A methionine on a strand, flanked by the aliphatic side chains of neighbouring helices, marks one end of the binding site on this DUF4258 domain-containing protein from Eubacteriales. The binder is a nanobody, numbered sequentially along its chain. None of the designs was made or assayed, so all structures and outcomes are computed predictions.

Target sequence: MNELTLEQIISLATNTANIVMSAHANKQCLKREINAEDILETLLKGSIIEQYPTDFPFPSCLMLGFTSKHKPMHVCCAIGDNKLWIITAYYPTEEKWESDYKTRKAVKNNDLFIL

Starting nanobody: EVQLLESGGGEVQPGGSLRLSCAASGFTFSSYYMSWYRQAPGKQREWVSIILTDGTTKYAESVKGRFTISRDNAKNTLYLQMSSLRAEDTAVYYCARLGTERRGNQIIFYQYWGQGTLVTVKP

Computed backbone of the complex, before any changes:
């Protein structure tokens, strides 16, 4: 099965420093001023909200967590080579997500107006 | 200097109880997630339990209902209360601090380990 489980994620995230930041994730987290502790909290307390079983080179998933200040966080991670790879992380907003932070809002298409 | 010193290991009969302690120094204890691991002879080190800064706890399936992790932030001490001990719980138990570090353009996740304390459950 190419889907990730919470048990796999927690086992890697709590078992030594097996968490690896991808180059993209590092750049985005620094740019977005992401608190790295929020990433760890999401890995340990969060839920999987989307699965990407065909991702290359490793299957990945999107996790949702909430920080100690109740701020939502998304972490995209993959499991491969006995490592937990952080692909990206961000604080989602209601601009693009429903209030549950698991359901994507429909894309507004301003090009639909009548010419 | 970060230091983690485990204590409270020893020999116990099956069904018995032990309480492990981990004295922490050299960092702000209350700001870090803390965990227990164990390593049985000839086996890989395995995760046992974690306690987060908000008091949330999680346990490996093999110890759920028998072990309780706790922390006393005023004493900079992590605890593991073990009960209903079994032969398969025989291991060296390690305290660990989980952390992150920013080094230029890199974020690194790491753990600091204690020295370990031996728990032997006599068959």
């Amino acid at each position: 099965m190419n889907e990730l489980t919470l048990e796999q994620i927690i086992s890697l995230a709590t078992n030594t420093a097996n968490i690896v930041m991808s180059a993209h994730a590092n750049k985005q987290c620094l740019k977005r001023e992401i608190n790295a502790e929020d990433i760890l909290e999401t890995l340990l307390k969060g839920s999987i909200i989307e699965q990407y079983p065909t991702d290359f080179p490793f299957p990945s998933c999107l996790m949702l967590g909430f920080t100690s200040k109740h701020k939502p966080m998304h972490v995209c991670c993959a499991i491969g080579d006995n490592k937990l790879w952080i692909i990206t992380a961000y604080y989602p907003t209601e601009e693009k997500w429903e209030s549950d932070y698991k359901t994507r809002k429909a894309v507004k298409n301003n090009d639909l107006f009548i010419l | 200097e970060v230091q983690l010193l485990e204590s409270g290991g020893g020999e116990v009969q099956p069904g018995g109880s032990l309480r492990l302690s981990c004295a922490a120094s050299g960092f702000t204890f209350s700001s870090y997630y803390m965990s227990w691991y164990r390593q049985a002879p000839g086996k890989q080190r395995e995760w046992v339990s974690i306690i987060l800064t908000d008091g949330t706890t999680k346990y490996a399936e093999s110890v759920k209902g028998r072990f309780t992790i706790s922390r006393d932030n005023a004493k900079n001490t992590l605890y593991l209360q073990m009960s209903s001990l079994r032969a398969e719980d025989t291991a060296v138990y390690y305290c660990a601090r989980l952390g992150t570090e920013r080094r230029g353009n890199q974020i690194i996740f790491y753990q600091y380990w204690g020295q370990g304390t031996l728990v032997t459950v006599k068959p």

The nanobody's CDR3 covers that methionine, M21, along with target I19 and I39. CDR1 and CDR2 meet the target helix bearing L40, E41, L44 and K45, while the framework rests on target I10, T14 and N15. Each mutant is built on and compared with the template, the best design so far.

The first mutant combines K58F in CDR2 with G104L and I107H in CDR3. K58 lies against target I10, G104 grazes target L30, and I107 covers target M21 while its backbone hydrogen-bonds to N26. Predicted binding is reduced. No reliable pose emerges, and the three effects cannot be separated.

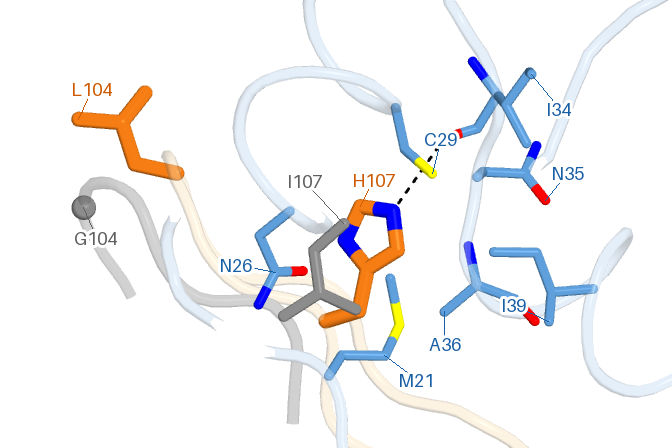
I107H and G104L near target M21, N26 and C29, with old side chains gray, new ones orange and target residues blue. Each close-up shows one of several predicted models, with close polar atoms joined by dashes; the text goes by what most predictions agree on, which may be fewer bonds.

I107K alone replaces the isoleucine on target M21. The mutant ranks worse and cannot be placed with confidence. A charged side chain is probably costly to bury against methionine.

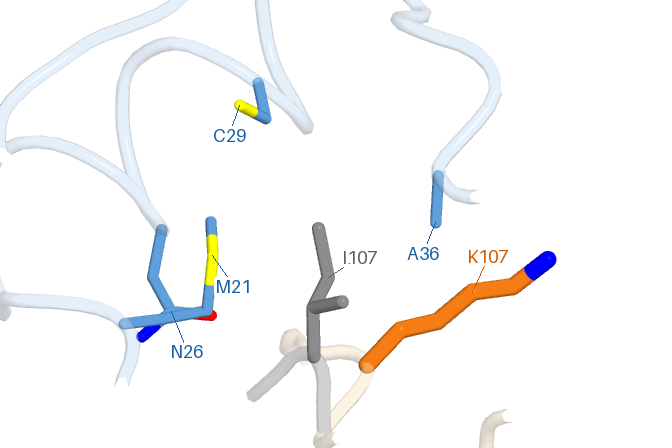
I107K laid onto the template's pose, with target M21, N26, C29 and A36.

R102N shortens a CDR3 residue that leans on target L30. Predicted binding is improved, and this mutant becomes the template. N102 only brushes target I34 and A36, but binder I107 gains contact with A36, suggesting that the smaller residue lets the loop settle closer.

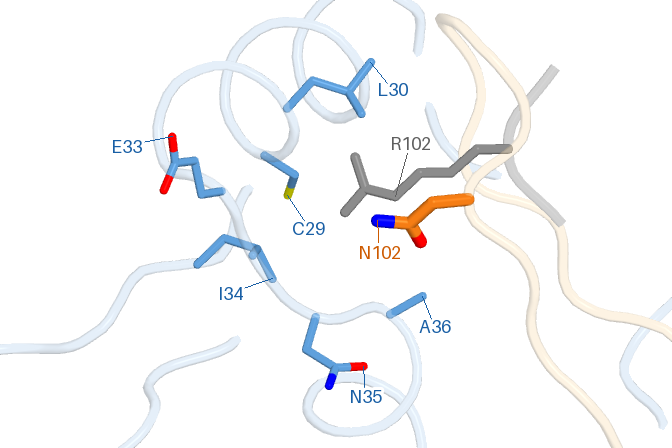
R102N with target L30, I34 and A36.

I50V trims a CDR2 residue touching target T14 and L44, while T100I removes a CDR3 hydroxyl beside target A36, E37 and L40. Together they are predicted to weaken binding greatly, leaving no trustworthy pose. Lost packing at 50 or a poor fit at 100 could be responsible.

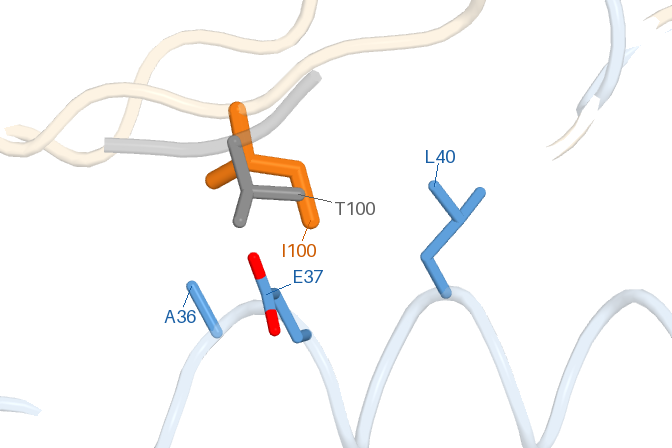
T100I with target A36, E37 and L40.

Y33F and Y110F each remove a phenolic hydroxyl. Y33, in CDR1, sits on target L40 and L44, and Y110, in CDR3, makes a backbone hydrogen bond to target T16. The pair ranks worse. F33 still packs against the helix, but F110 loses the bond, and binder Y37, W47 and I50 each lose some packing. The nanobody may have shifted, through either mutation.

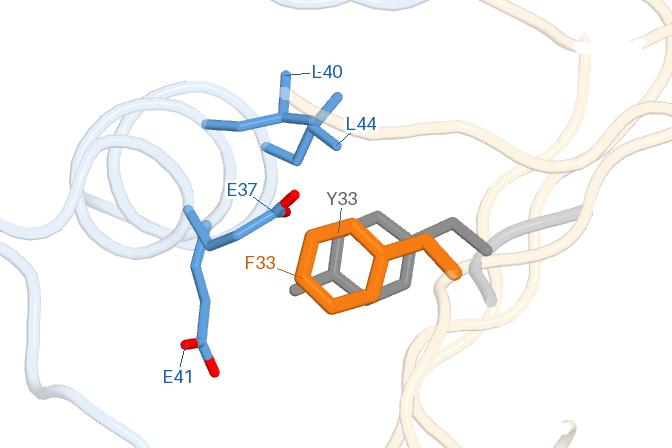
Y33F with target L40, E41 and L44.

Y33H puts a smaller polar ring in place of the tyrosine on target L40 and L44. Predicted binding is essentially unchanged, and the template stays. H33 keeps L44 and hydrogen-bonds to target E41, while binder T100 bonds to target E37. These polar gains plausibly offset the lost L40 contact.

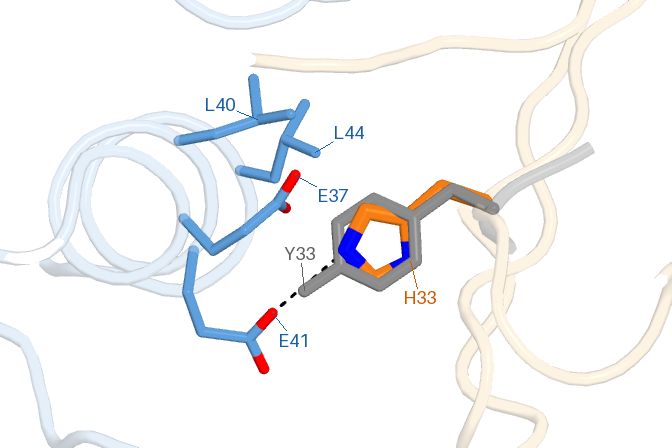
Y33H with target E37, L40, E41 and L44.

L98A cuts back a CDR3 leucine resting on target T14 and T16. This reduces predicted binding. The alanine merely skims target T16 and L40, and binder Q111 loses its bond to the T16 backbone. A new bond from binder T100 to target E37 apparently cannot compensate.

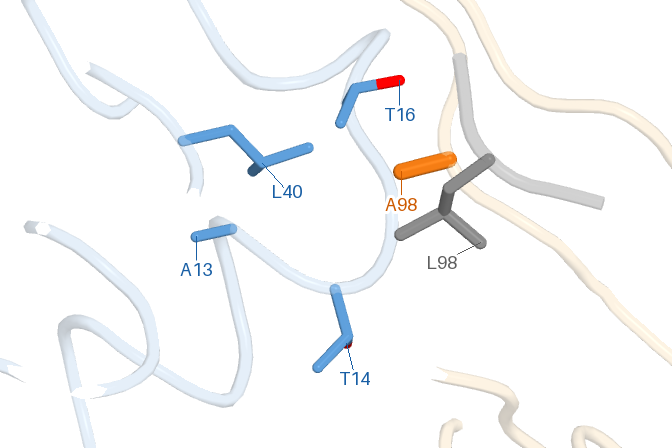
L98A with target T14, T16 and L40.

The same L98A mutation is next paired with T53K, at a CDR2 position with no consistent target contact. This mutant ranks better, and both mutations enter the template. K53 forms a salt bridge with target E37, and A98 contacts target T16. Since L98A alone is unfavourable, the gain points to the lysine, probably through its attraction to the acidic helix.

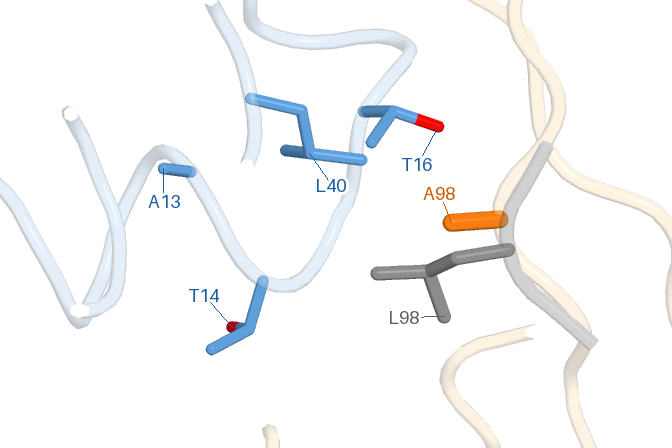
L98A in the double mutant, with target T14, T16 and L40.

I108L alters a CDR3 residue that has no regular partner on the target. Predicted binding stays about level, so I108 is retained. The leucine scarcely reaches target A36, which may explain why the branching matters little.

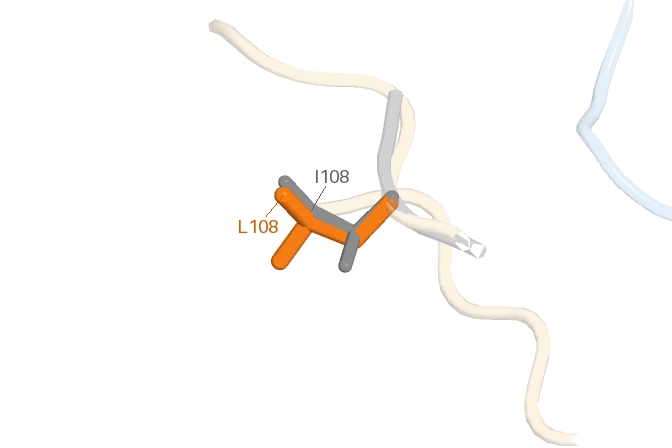
I108L, with no target residue near enough to draw.

G99E adds an acidic side chain where CDR3 lightly touches target T16. The mutation is predicted to weaken binding. E99 gains no further contact, and binder I107 loses target L30. The loop may depend on glycine's flexibility here, though the contacts do not settle this.

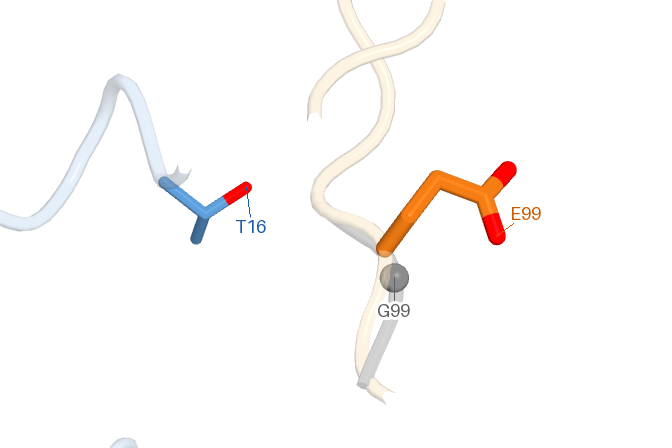
G99E with target T16.

L52T replaces a CDR2 leucine lying along target K45. Predicted binding is sharply reduced. Threonine still touches K45, but binder K53 loses its salt bridge to target E37, I107 its contact with target C29, and Q111 its bond to the target T16 backbone. Such scattered losses suggest that the leucine helps seat the whole nanobody.

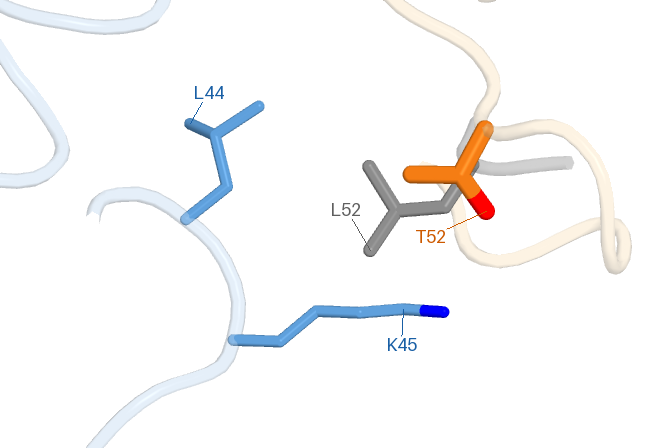
L52T with target L44 and K45.

Y33E and F109M remove two aromatic rings. Y33 contacts target L40, E41 and L44, and F109, in CDR3, nestles among target T16, I19, M21, A36 and I39. The mutant ranks worse. E33 sits near the like charges of target E37 and E41, and M109 retains only I19 and M21. Repulsion and poorer filling may both contribute, despite a new salt bridge from binder K53 to target E41.

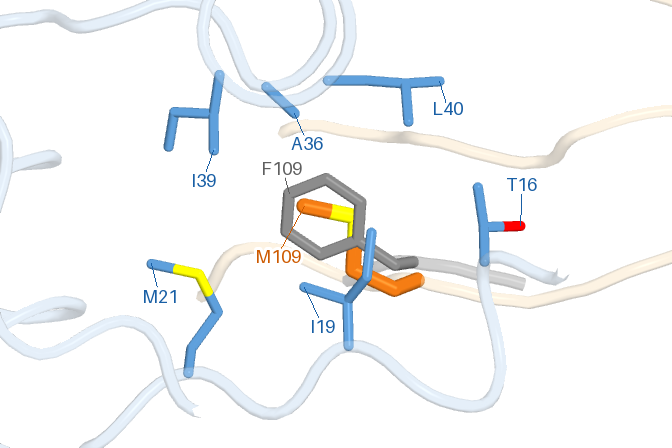
F109M with target I19, M21, A36 and I39.

F109P, Y110M and Q111D rewrite a stretch of CDR3. F109 occupies the hydrophobic patch, Y110 bonds through its backbone to target T16, and Q111 bonds to target T14 and T16 while touching N15. Predicted binding is greatly reduced, with no dependable pose. Proline removes the ring and constrains the backbone, and aspartate lacks glutamine's donor group, but no single cause is isolated.

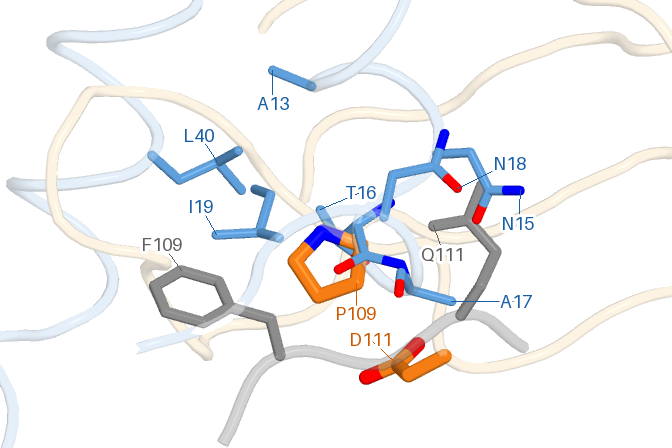
F109P and Q111D laid onto the template's pose, with target N15, T16 and I19.

K58R comes with two reversions, A98L and N102R. In the template, K58 touches target I10, A98 touches target T16, and N102 bonds to the backbone of target A36. The combination ranks worse. R58 adds a bond to the backbone of target L44 and L98 meets target T14, but R102 trades the A36 bond for contact with target L30. The earlier R102N result makes that reversion a reasonable suspect.

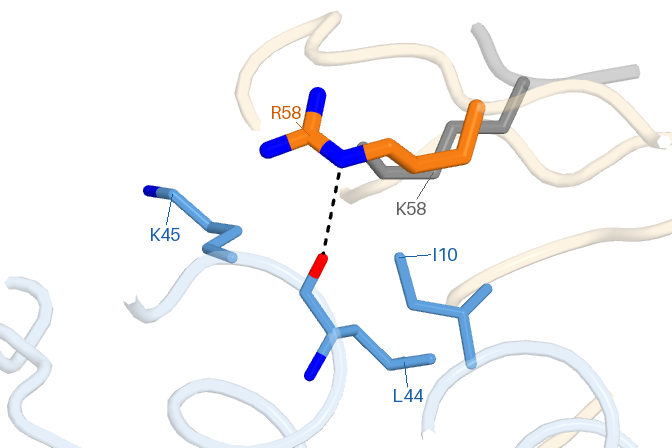
K58R with target I10, L44 and K45.

T100V, E101Y and I107W all fall in CDR3. T100 touches target A36, E101 has no lasting contact, and I107 fits among target M21, C29, L30 and A36. This mutant ranks far worse and yields no convincing pose. Tryptophan may be too large for the isoleucine's niche, although the other mutations could also matter.

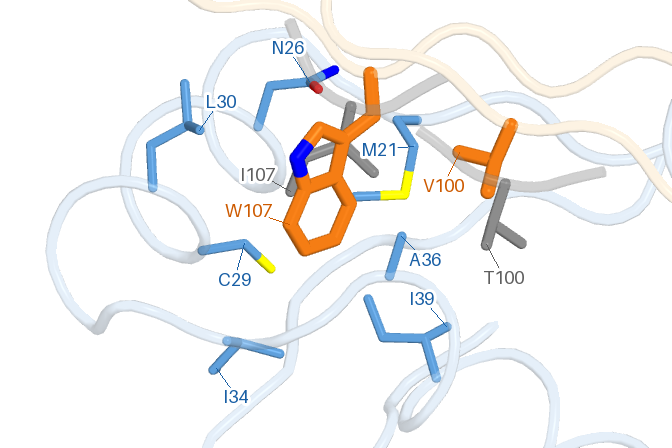
I107W and T100V with target M21, C29, L30 and A36.

T100Y, G104A and N105T change the same loop, where T100 meets target A36, G104 skims target L30, and the N105 backbone bonds to target N26. Predicted binding is greatly improved, and all three join the template. Y100 spreads across target A36, E37 and L40, whereas A104 and T105 only graze L30. Binder L52 also gains target L44, and I107 gains target N35. The ring's broader coverage is one plausible reason and a reshaped loop another, since none of the three is tested alone.

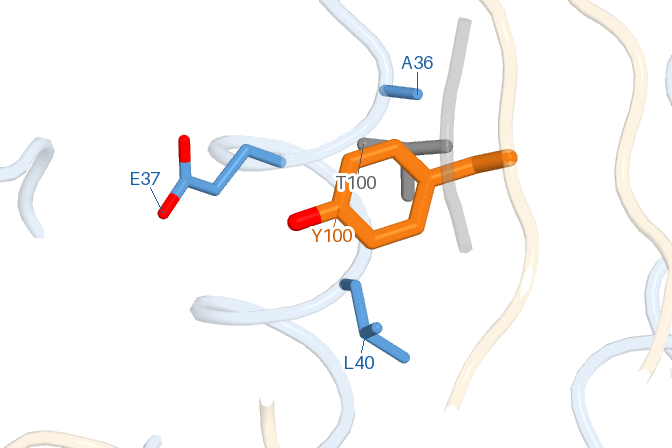
T100Y with target A36, E37 and L40.

G99L, Y100M and F109H replace the glycine whose backbone bonds to target T16, the tyrosine on the target helix, and the phenylalanine over target I19 and M21. They are predicted to weaken binding severely. L99 keeps the bond, M100 reaches target I19 and I39 but leaves E37, and H109 bonds to the backbone of target T16 and I19 but leaves M21 and A36. New hydrogen bonds may not repay the burial of a polar ring, though any of the three could contribute.

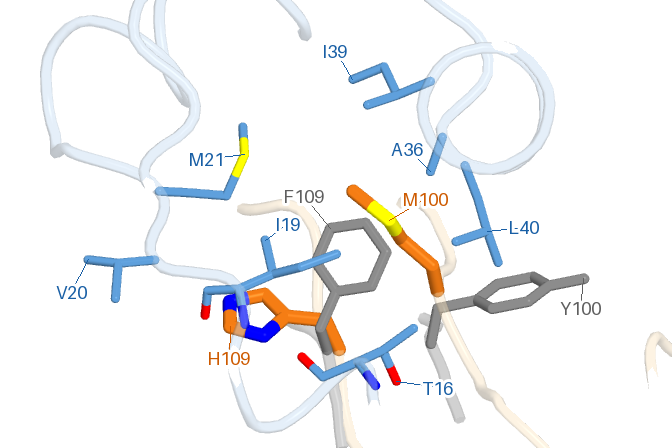
F109H and Y100M with target T16, I19, M21 and A36.

The best design overall carries T53K, L98A, T100Y, R102N, G104A and N105T. It ranks far better than the starting nanobody, and its interface is predicted with confidence.

Final nanobody: EVQLLESGGGEVQPGGSLRLSCAASGFTFSSYYMSWYRQAPGKQREWVSIILKDGTTKYAESVKGRFTISRDNAKNTLYLQMSSLRAEDTAVYYCARAGYENRATQIIFYQYWGQGTLVTVKP

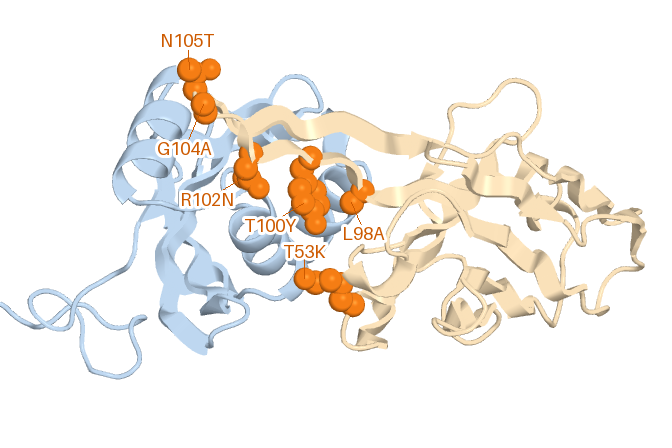
The final complex, with the target pale blue, the binder pale orange and side chains that differ from the start as orange spheres.

For this target, the predictions favour a hydrophobic CDR3 centre: aliphatic I107 against target M21 and C29, aromatic F109 over target I19 and M21, and Y100 across target A36, E37 and L40, accompanied by A104 and T105. Hydrogen bonds border it, from binder N102 to the target A36 backbone and from binder Y37, G99, Y110 and Q111 to target residues T14 through T16. Binder W47 and K58 cover target I10.

Along the target helix, the preferred binder has tyrosine or histidine at 33, aliphatic I50 and L52 on target L44, and acidic D54 opposite target K45. Lysine at 53 is also favoured, although its salt bridge is absent from the final model. The changes to avoid, several of them seen only in combination, are charged or bulky residues at 107, arginine at 102, threonine at 52, acidic side chains at 33 or 99, and loss of the phenyl ring at 109.